# Minibinder design against a pyridine nucleotide-disulphide oxidoreductase dimerisation domain

The target is a protein containing a pyridine nucleotide-disulphide oxidoreductase dimerisation domain, from a marine sediment metagenome. The binder is a 90-residue minibinder.

Target sequence: MLAHVASAQGKIVAENIMGHEAIFDDRMIPITIYTHPQVSSVGLTPDQAKENGYEISLGNFPFSASGKANAIDESEGFVQIVADINSGEILGSQMVGPDVSELIHLIAFAMQSELLIKDLSEMIASHPTLSEAVVEAALSCIGKPLHTIKI

Starting binder sequence: DPKSELPKLLARLFSLVSKGEEENGDYEKSIKFYSRLGEALQMLIDSDVSDKEVAEKLLKIAESIKEEYPDDDFLREELDEIIESLKKLL

Folding the sequences together gives this model.
Amino acid sequence: MLAHVASAQGKIVAENIMGHEAIFDDRMIPITIYTHPQVSSVGLTPDQAKENGYEISLGNFPFSASGKANAIDESEGFVQIVADINSGEILGSQMVGPDVSELIHLIAFAMQSELLIKDLSEMIASHPTLSEAVVEAALSCIGKPLHTIKI
Amino acid sequence: DPKSELPKLLARLFSLVSKGEEENGDYEKSIKFYSRLGEALQMLIDSDVSDKEVAEKLLKIAESIKEEYPDDDFLREELDEIIESLKKLL
């Protein structure tokens, strides 16, 4: 059991004892594996979202298209975001690459705060940063990636 | 060492799908592979999933990508390298 999960679970138990109902949603717990490249995930995978009855939009952005990732020679990997195509709810994210252990918290916080994929796509990231990959993946969910040109 | 190689191979597969999409303009082909790669990432994180199971999943994805791009010699050569690496982990 990860320490941050145990702390959140303890708060829920205390609230229930006091007659308050609180629900711990473990879908919002980010997980990181510190390999090279790093691996991080939060929420539902595409198949899990479909199994739960969602129609999904899948946004993807490769770090090979990131100016910052190329500048630091860490361009392997991607940001993937799973969103509900009907409501814009952010359902999950899967990431491989540089500092994805930090970047995953943008998704985790957005999910906890009930932000929509459109809200995330409108985040202003400083340039050049790895955080731009998250904005680009969110734009990909709504069909407006800044770096992907199909023609 | 499977723990160090599987994330790299997963990242390489994603890069090849992205390149195939850019070169061929076929988002509908690529979206199914992105979805399967997301599933493979979750398997990699899952402590109840063995490294061999992850390698098997990635191998099937790599073979499927190769079937979708029969005329792209560079992409197919890169996939052959990944397939060979995955087979060594089985």

The site on the target spans strands carrying I31, I33, V39, S41, L58, N60, F78, Q80, Q94 and V96. Loops at T35–P37, T45 and E76 border it, as does a helix beginning at P46. The binder meets this surface with its first two helices.

All structures and outcomes here come from computational prediction rather than measurement, and real binding may differ. Each design makes substitutions in the parent sequence, meaning the best one so far, and is compared with it.

## 1. E39K

Binder E39, on the second helix, hydrogen bonds to target T45 and the backbone of target D47, close to the negative D47 side chain. The E39K design is predicted to perform far worse than the parent sequence.

No reliable bound arrangement emerges. Lysine might seem a natural partner for D47, but it cannot accept hydrogen bonds as a carboxylate does, which probably matters more here.

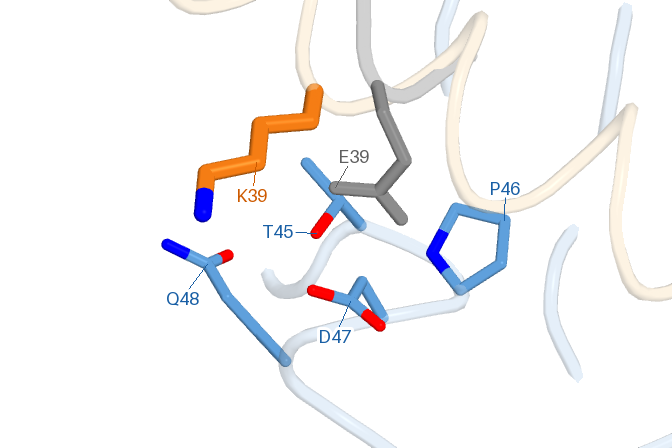
E39K near target T45, P46, D47 and Q48, with the old side chain gray, the new one orange and target residues blue. These views use one predicted model apiece and draw its polar contacts as dashes; some don't hold up in repeat predictions, and the text doesn't count them.

## 2. E39D

The same glutamate, which also rests against target T45 and D47, is shortened by one carbon. The predicted call on E39D is a large enhancement of binding.

Aspartate retains the hydrogen bonds to T45 and the D47 backbone, despite the nearby like charge. A shorter, less flexible side chain plausibly holds them at lower cost. This design becomes the parent sequence.

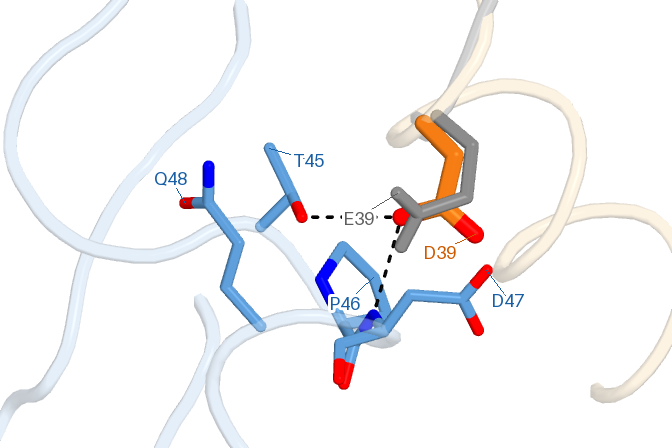
E39D beside target T45, P46, D47 and Q48.

## 3. F14L, I31A and D39E

Binder F14 lies against target N60, P62 and F78, binder I31 touches target L58, and binder D39 bonds to target T45 and D47. Given these substitutions, the model expects greatly diminished binding.

L14 reaches only F78, A31 scarcely meets L58, and E39 sits near the charge of D47 without hydrogen bonding. Undoing E39D probably contributes, but the separate costs are unknown.

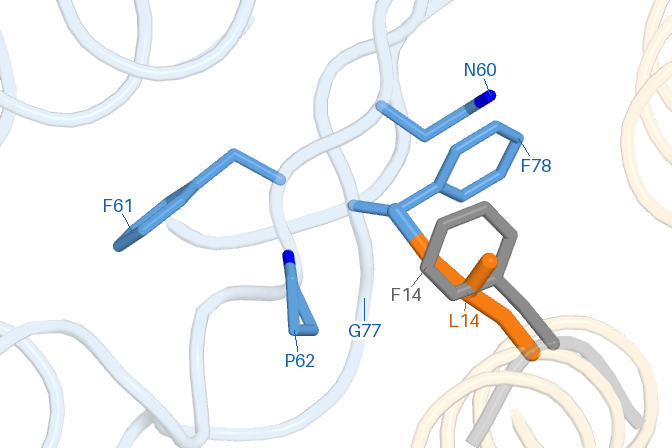
F14L with target N60, F61, P62, G77 and F78.

## 4. I45A

Binder I45, on the second helix, covers target I31, I33, V39, S40 and S41. I45A renders the binder less potent in the prediction.

Alanine touches only target I31, and the binder docks differently. A methyl group seems too small to anchor the helix on this largely hydrophobic patch.

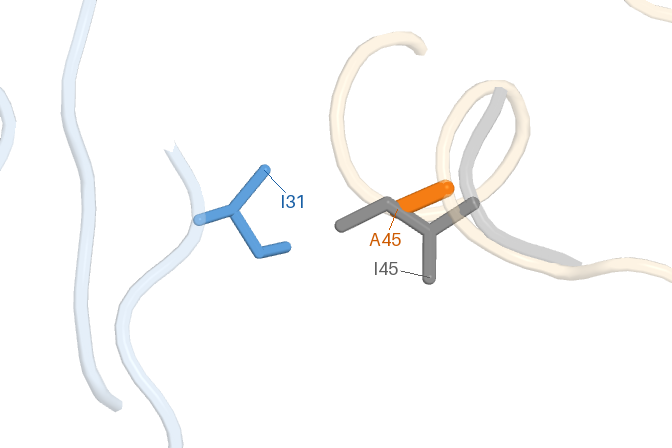
I45A near target I31, with the old binder overlaid on the new pose.

## 5. P7A

Binder P7, on the first helix, contacts target T35, P37 and V39. With P7A in place, predicted binding rises.

Alanine touches just P37, while binder S4 gains a hydrogen bond to the backbone of target H36. The smaller residue may let the helix settle against this loop, and alanine also suits a helical backbone. P7A joins E39D in the parent sequence.

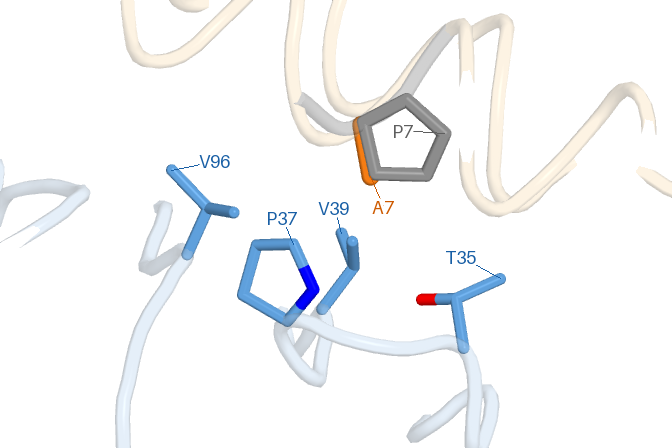
P7A with target T35, P37, V39 and V96.

## 6. Y34I

Binder Y34 rests on target N60 and has a backbone hydrogen bond with target Q80. Against the target, the Y34I design is predicted to do worse than the parent sequence.

Both interactions survive, so the contacts do not explain the decline. The β-branched isoleucine may fit this point in the helix less comfortably.

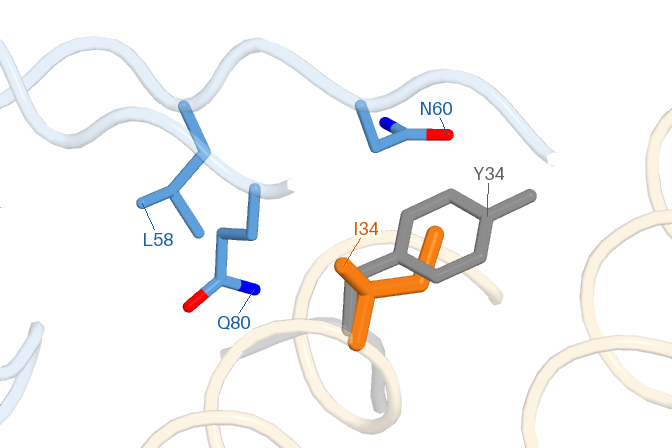
Y34I with target L58, N60 and Q80.

## 7. S4N, S18D and L41F

Binder S4 bonds to the target H36 backbone, and binder S18 grazes target P62. Binder L41 sits among target V39, F78, Q94, M95 and V96. The prediction for this combination is sharply reduced binding.

N4 keeps the hydrogen bond, D18 has no stable partner, and F41 spreads onto target S40 and S41. The first helix gains some contacts, but binder L10, A11 and F14 lose target F78, E76 and P62 respectively. The larger ring may wedge that helix aside, although no substitution is tested alone.

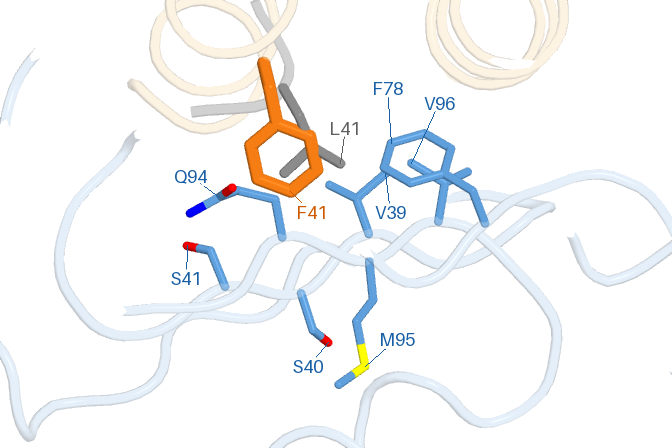
L41F among target V39, S40, S41, F78, Q94, M95 and V96.

## 8. Y27K

Binder Y27, on the second helix, only brushes target L58 in the parent sequence. Given Y27K, the model expects essentially unaltered binding.

Lysine finds no lasting contact, and binder I31 loses its hold on L58. This edge of the interface apparently contributes little. The substitution is not kept.

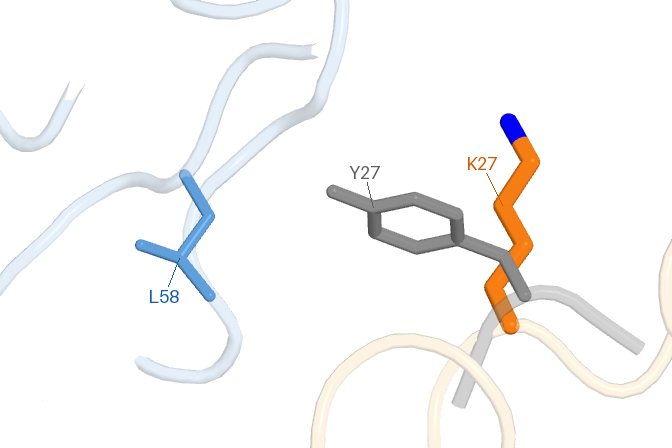
Y27K near target L58.

## 9. L10I, Y34I and D39Y

Binder L10 touches target F78, binder Y34 meets target N60 and Q80, and binder D39 bonds to target T45 and D47. Together, the substitutions render the binder far less potent in the model.

I10 still touches F78, I34 keeps only the Q80 backbone interaction, and Y39 hardly reaches T45. Losing the aspartate's hydrogen bonds is a likely cause, though Y34I is already unfavorable alone.

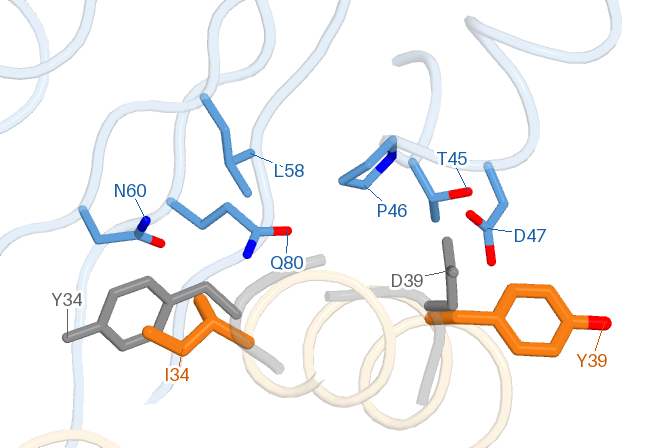
Y34I and D39Y with target T45, P46, D47, L58, N60 and Q80.

## 10. A7V

Binder A7 sits against target P37. With A7V in place, predicted binding falls.

Valine also reaches target T35 and V39, much as proline does. However, binder A11, F14 and L41 lose target E76, P62 and M95 respectively. Extra bulk here seems to unseat other parts of the interface, consistent with alanine outperforming both larger residues.

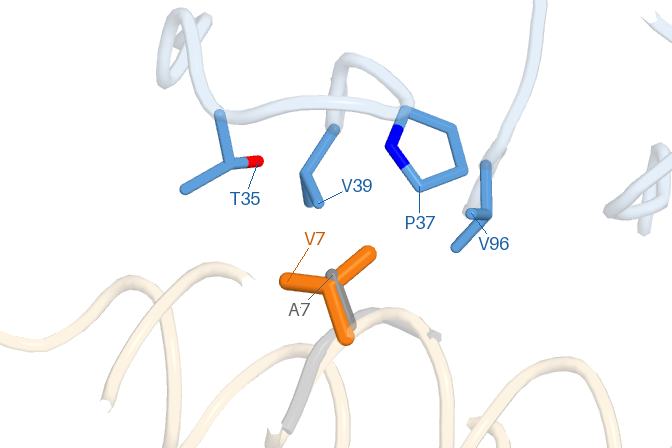
A7V with target T35, P37, V39 and V96.

## 11. K3H, S18A and I45L

Binder K3 skims target I33 and T35, binder S18 skims target P62, and binder I45 covers the patch around target I31, I33 and V39. This design is predicted to perform worse than the parent sequence.

H3 remains marginal and A18 makes no consistent contact. L45 keeps the patch and adds target T32, while binder L10 loses target F78. Leucine's shape may shift the helices, but the other substitutions could share responsibility.

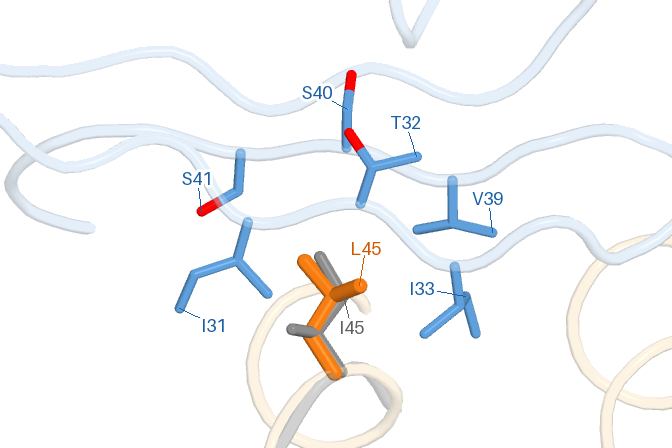
I45L with target I31, T32, I33, V39, S40 and S41.

## 12. I45Y

Binder I45, spanning target I31, I33 and V39–S41, is replaced with an aromatic residue. The predicted call on I45Y is a large reduction in binding.

The binder takes up another position, where tyrosine touches target I31 and hydrogen bonds to the target T32 backbone. The ring is probably too large for the original fit.

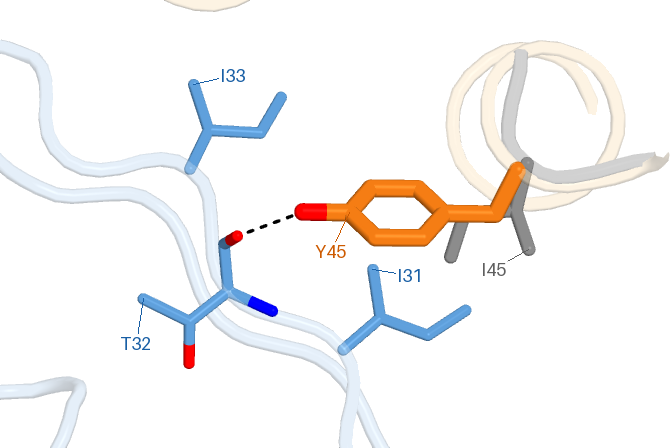
I45Y near target I31, T32 and I33, with the old binder overlaid on the new pose.

## 13. L37I, L41A and I45V

Binder L37 has no regular target contact. Binder L41 lies among target V39, F78 and Q94–V96, and binder I45 covers target I31, I33 and V39–S41. Given these substitutions, the model expects improved binding.

I37 now meets F78, A41 touches only Q94, and V45 keeps target I31, I33 and V39. Binder S35 gains a hydrogen bond to target K50, while binder Q42 trades its hydrogen bond to target S41 for simple packing. Smaller side chains may seat the second helix more snugly, but the credit belongs to the set. All three enter the parent sequence.

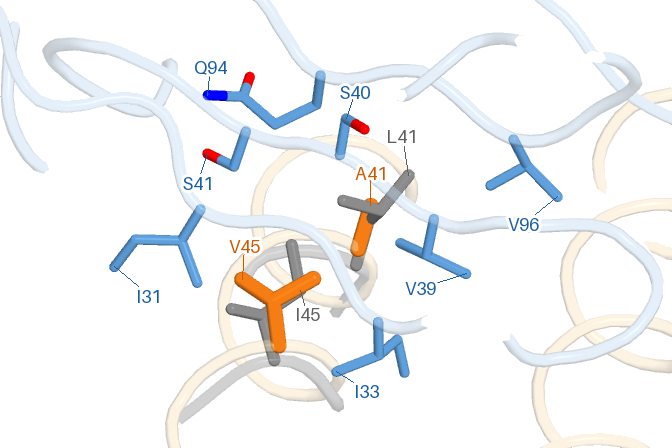
I45V and L41A with target I31, I33, V39, S40, S41, Q94 and V96.

## 14. S4D, I31D and Y34K

Binder S4 touches target T35 and bonds to the H36 backbone. Binder I31 contacts target L58, and binder Y34 meets target N60 and Q80. The substitutions leave the binder about equally potent in the prediction.

D4 and K34 preserve their predecessors' contacts. D31 exchanges L58 for a salt bridge with target K144, and binder S35 loses its bond to target K50. Gains and losses may cancel. The parent sequence is unchanged.

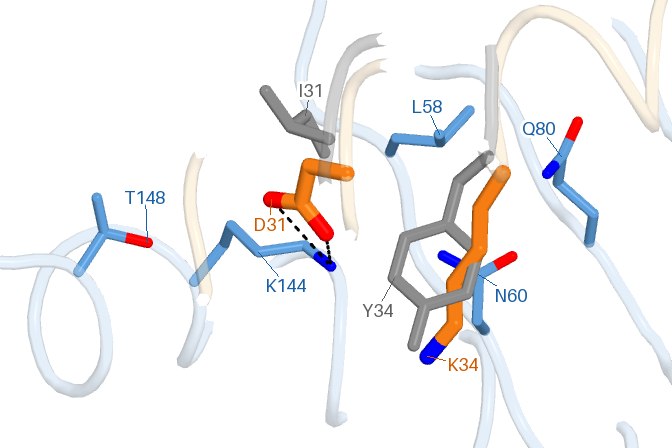
Y34K and I31D with target L58, N60, Q80, K144 and T148.

## 15. S4D

Binder S4, next to target T35 and H36, now changes alone. With S4D in place, predicted binding stays roughly level.

Aspartate keeps the T35 contact and the H36 backbone hydrogen bond, although binder K8 loses target P37. Either small polar residue appears adequate, and serine stays.

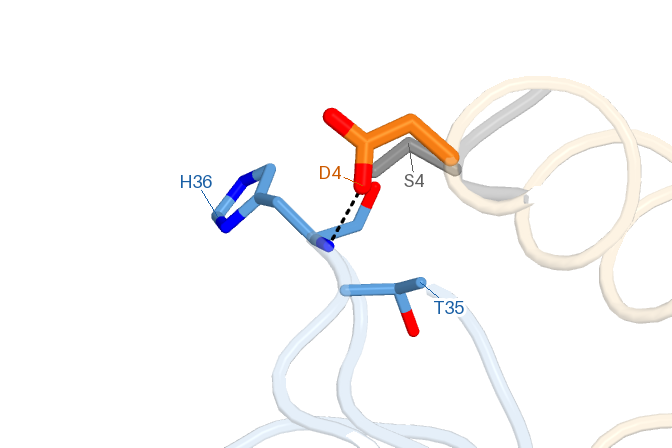
S4D beside target T35 and H36.

## The best design

Design 13 is the best overall. It carries P7A, L37I, E39D, L41A and I45V, and is predicted to bind far better than the starting binder, with a confidently modelled interface.

Final binder sequence: DPKSELAKLLARLFSLVSKGEEENGDYEKSIKFYSRIGDAAQMLVDSDVSDKEVAEKLLKIAESIKEEYPDDDFLREELDEIIESLKKLL

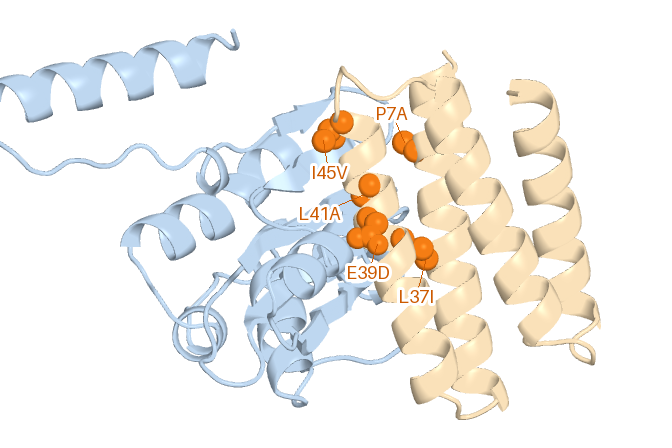
The final complex, with the target pale blue, the binder pale orange and side chains that differ from the start as orange spheres.

## What this target wants from a binder

The predictions favor aspartate at binder position 39, hydrogen bonded to target T45 and the D47 backbone. Glutamate does much less well, and lysine fails to exploit the neighboring negative charge.

Over target I31, I33 and V39, they favor a medium, β-branched hydrophobic residue at binder position 45: isoleucine, or valine together with I37 and A41. Alanine and tyrosine at 45 both change the pose and are best avoided. Binder position 7 prefers alanine against target P37, with a small polar residue at 4 bonding to the H36 backbone.

Binder F14 is worth retaining over target N60, P62 and F78, though it is never varied alone. Binder position 34 disfavors isoleucine but tolerates lysine in combination, and position 27 matters little. Added bulk at 7 or 45, and possibly 41, lowers predicted binding even when the new side chain touches more of the target.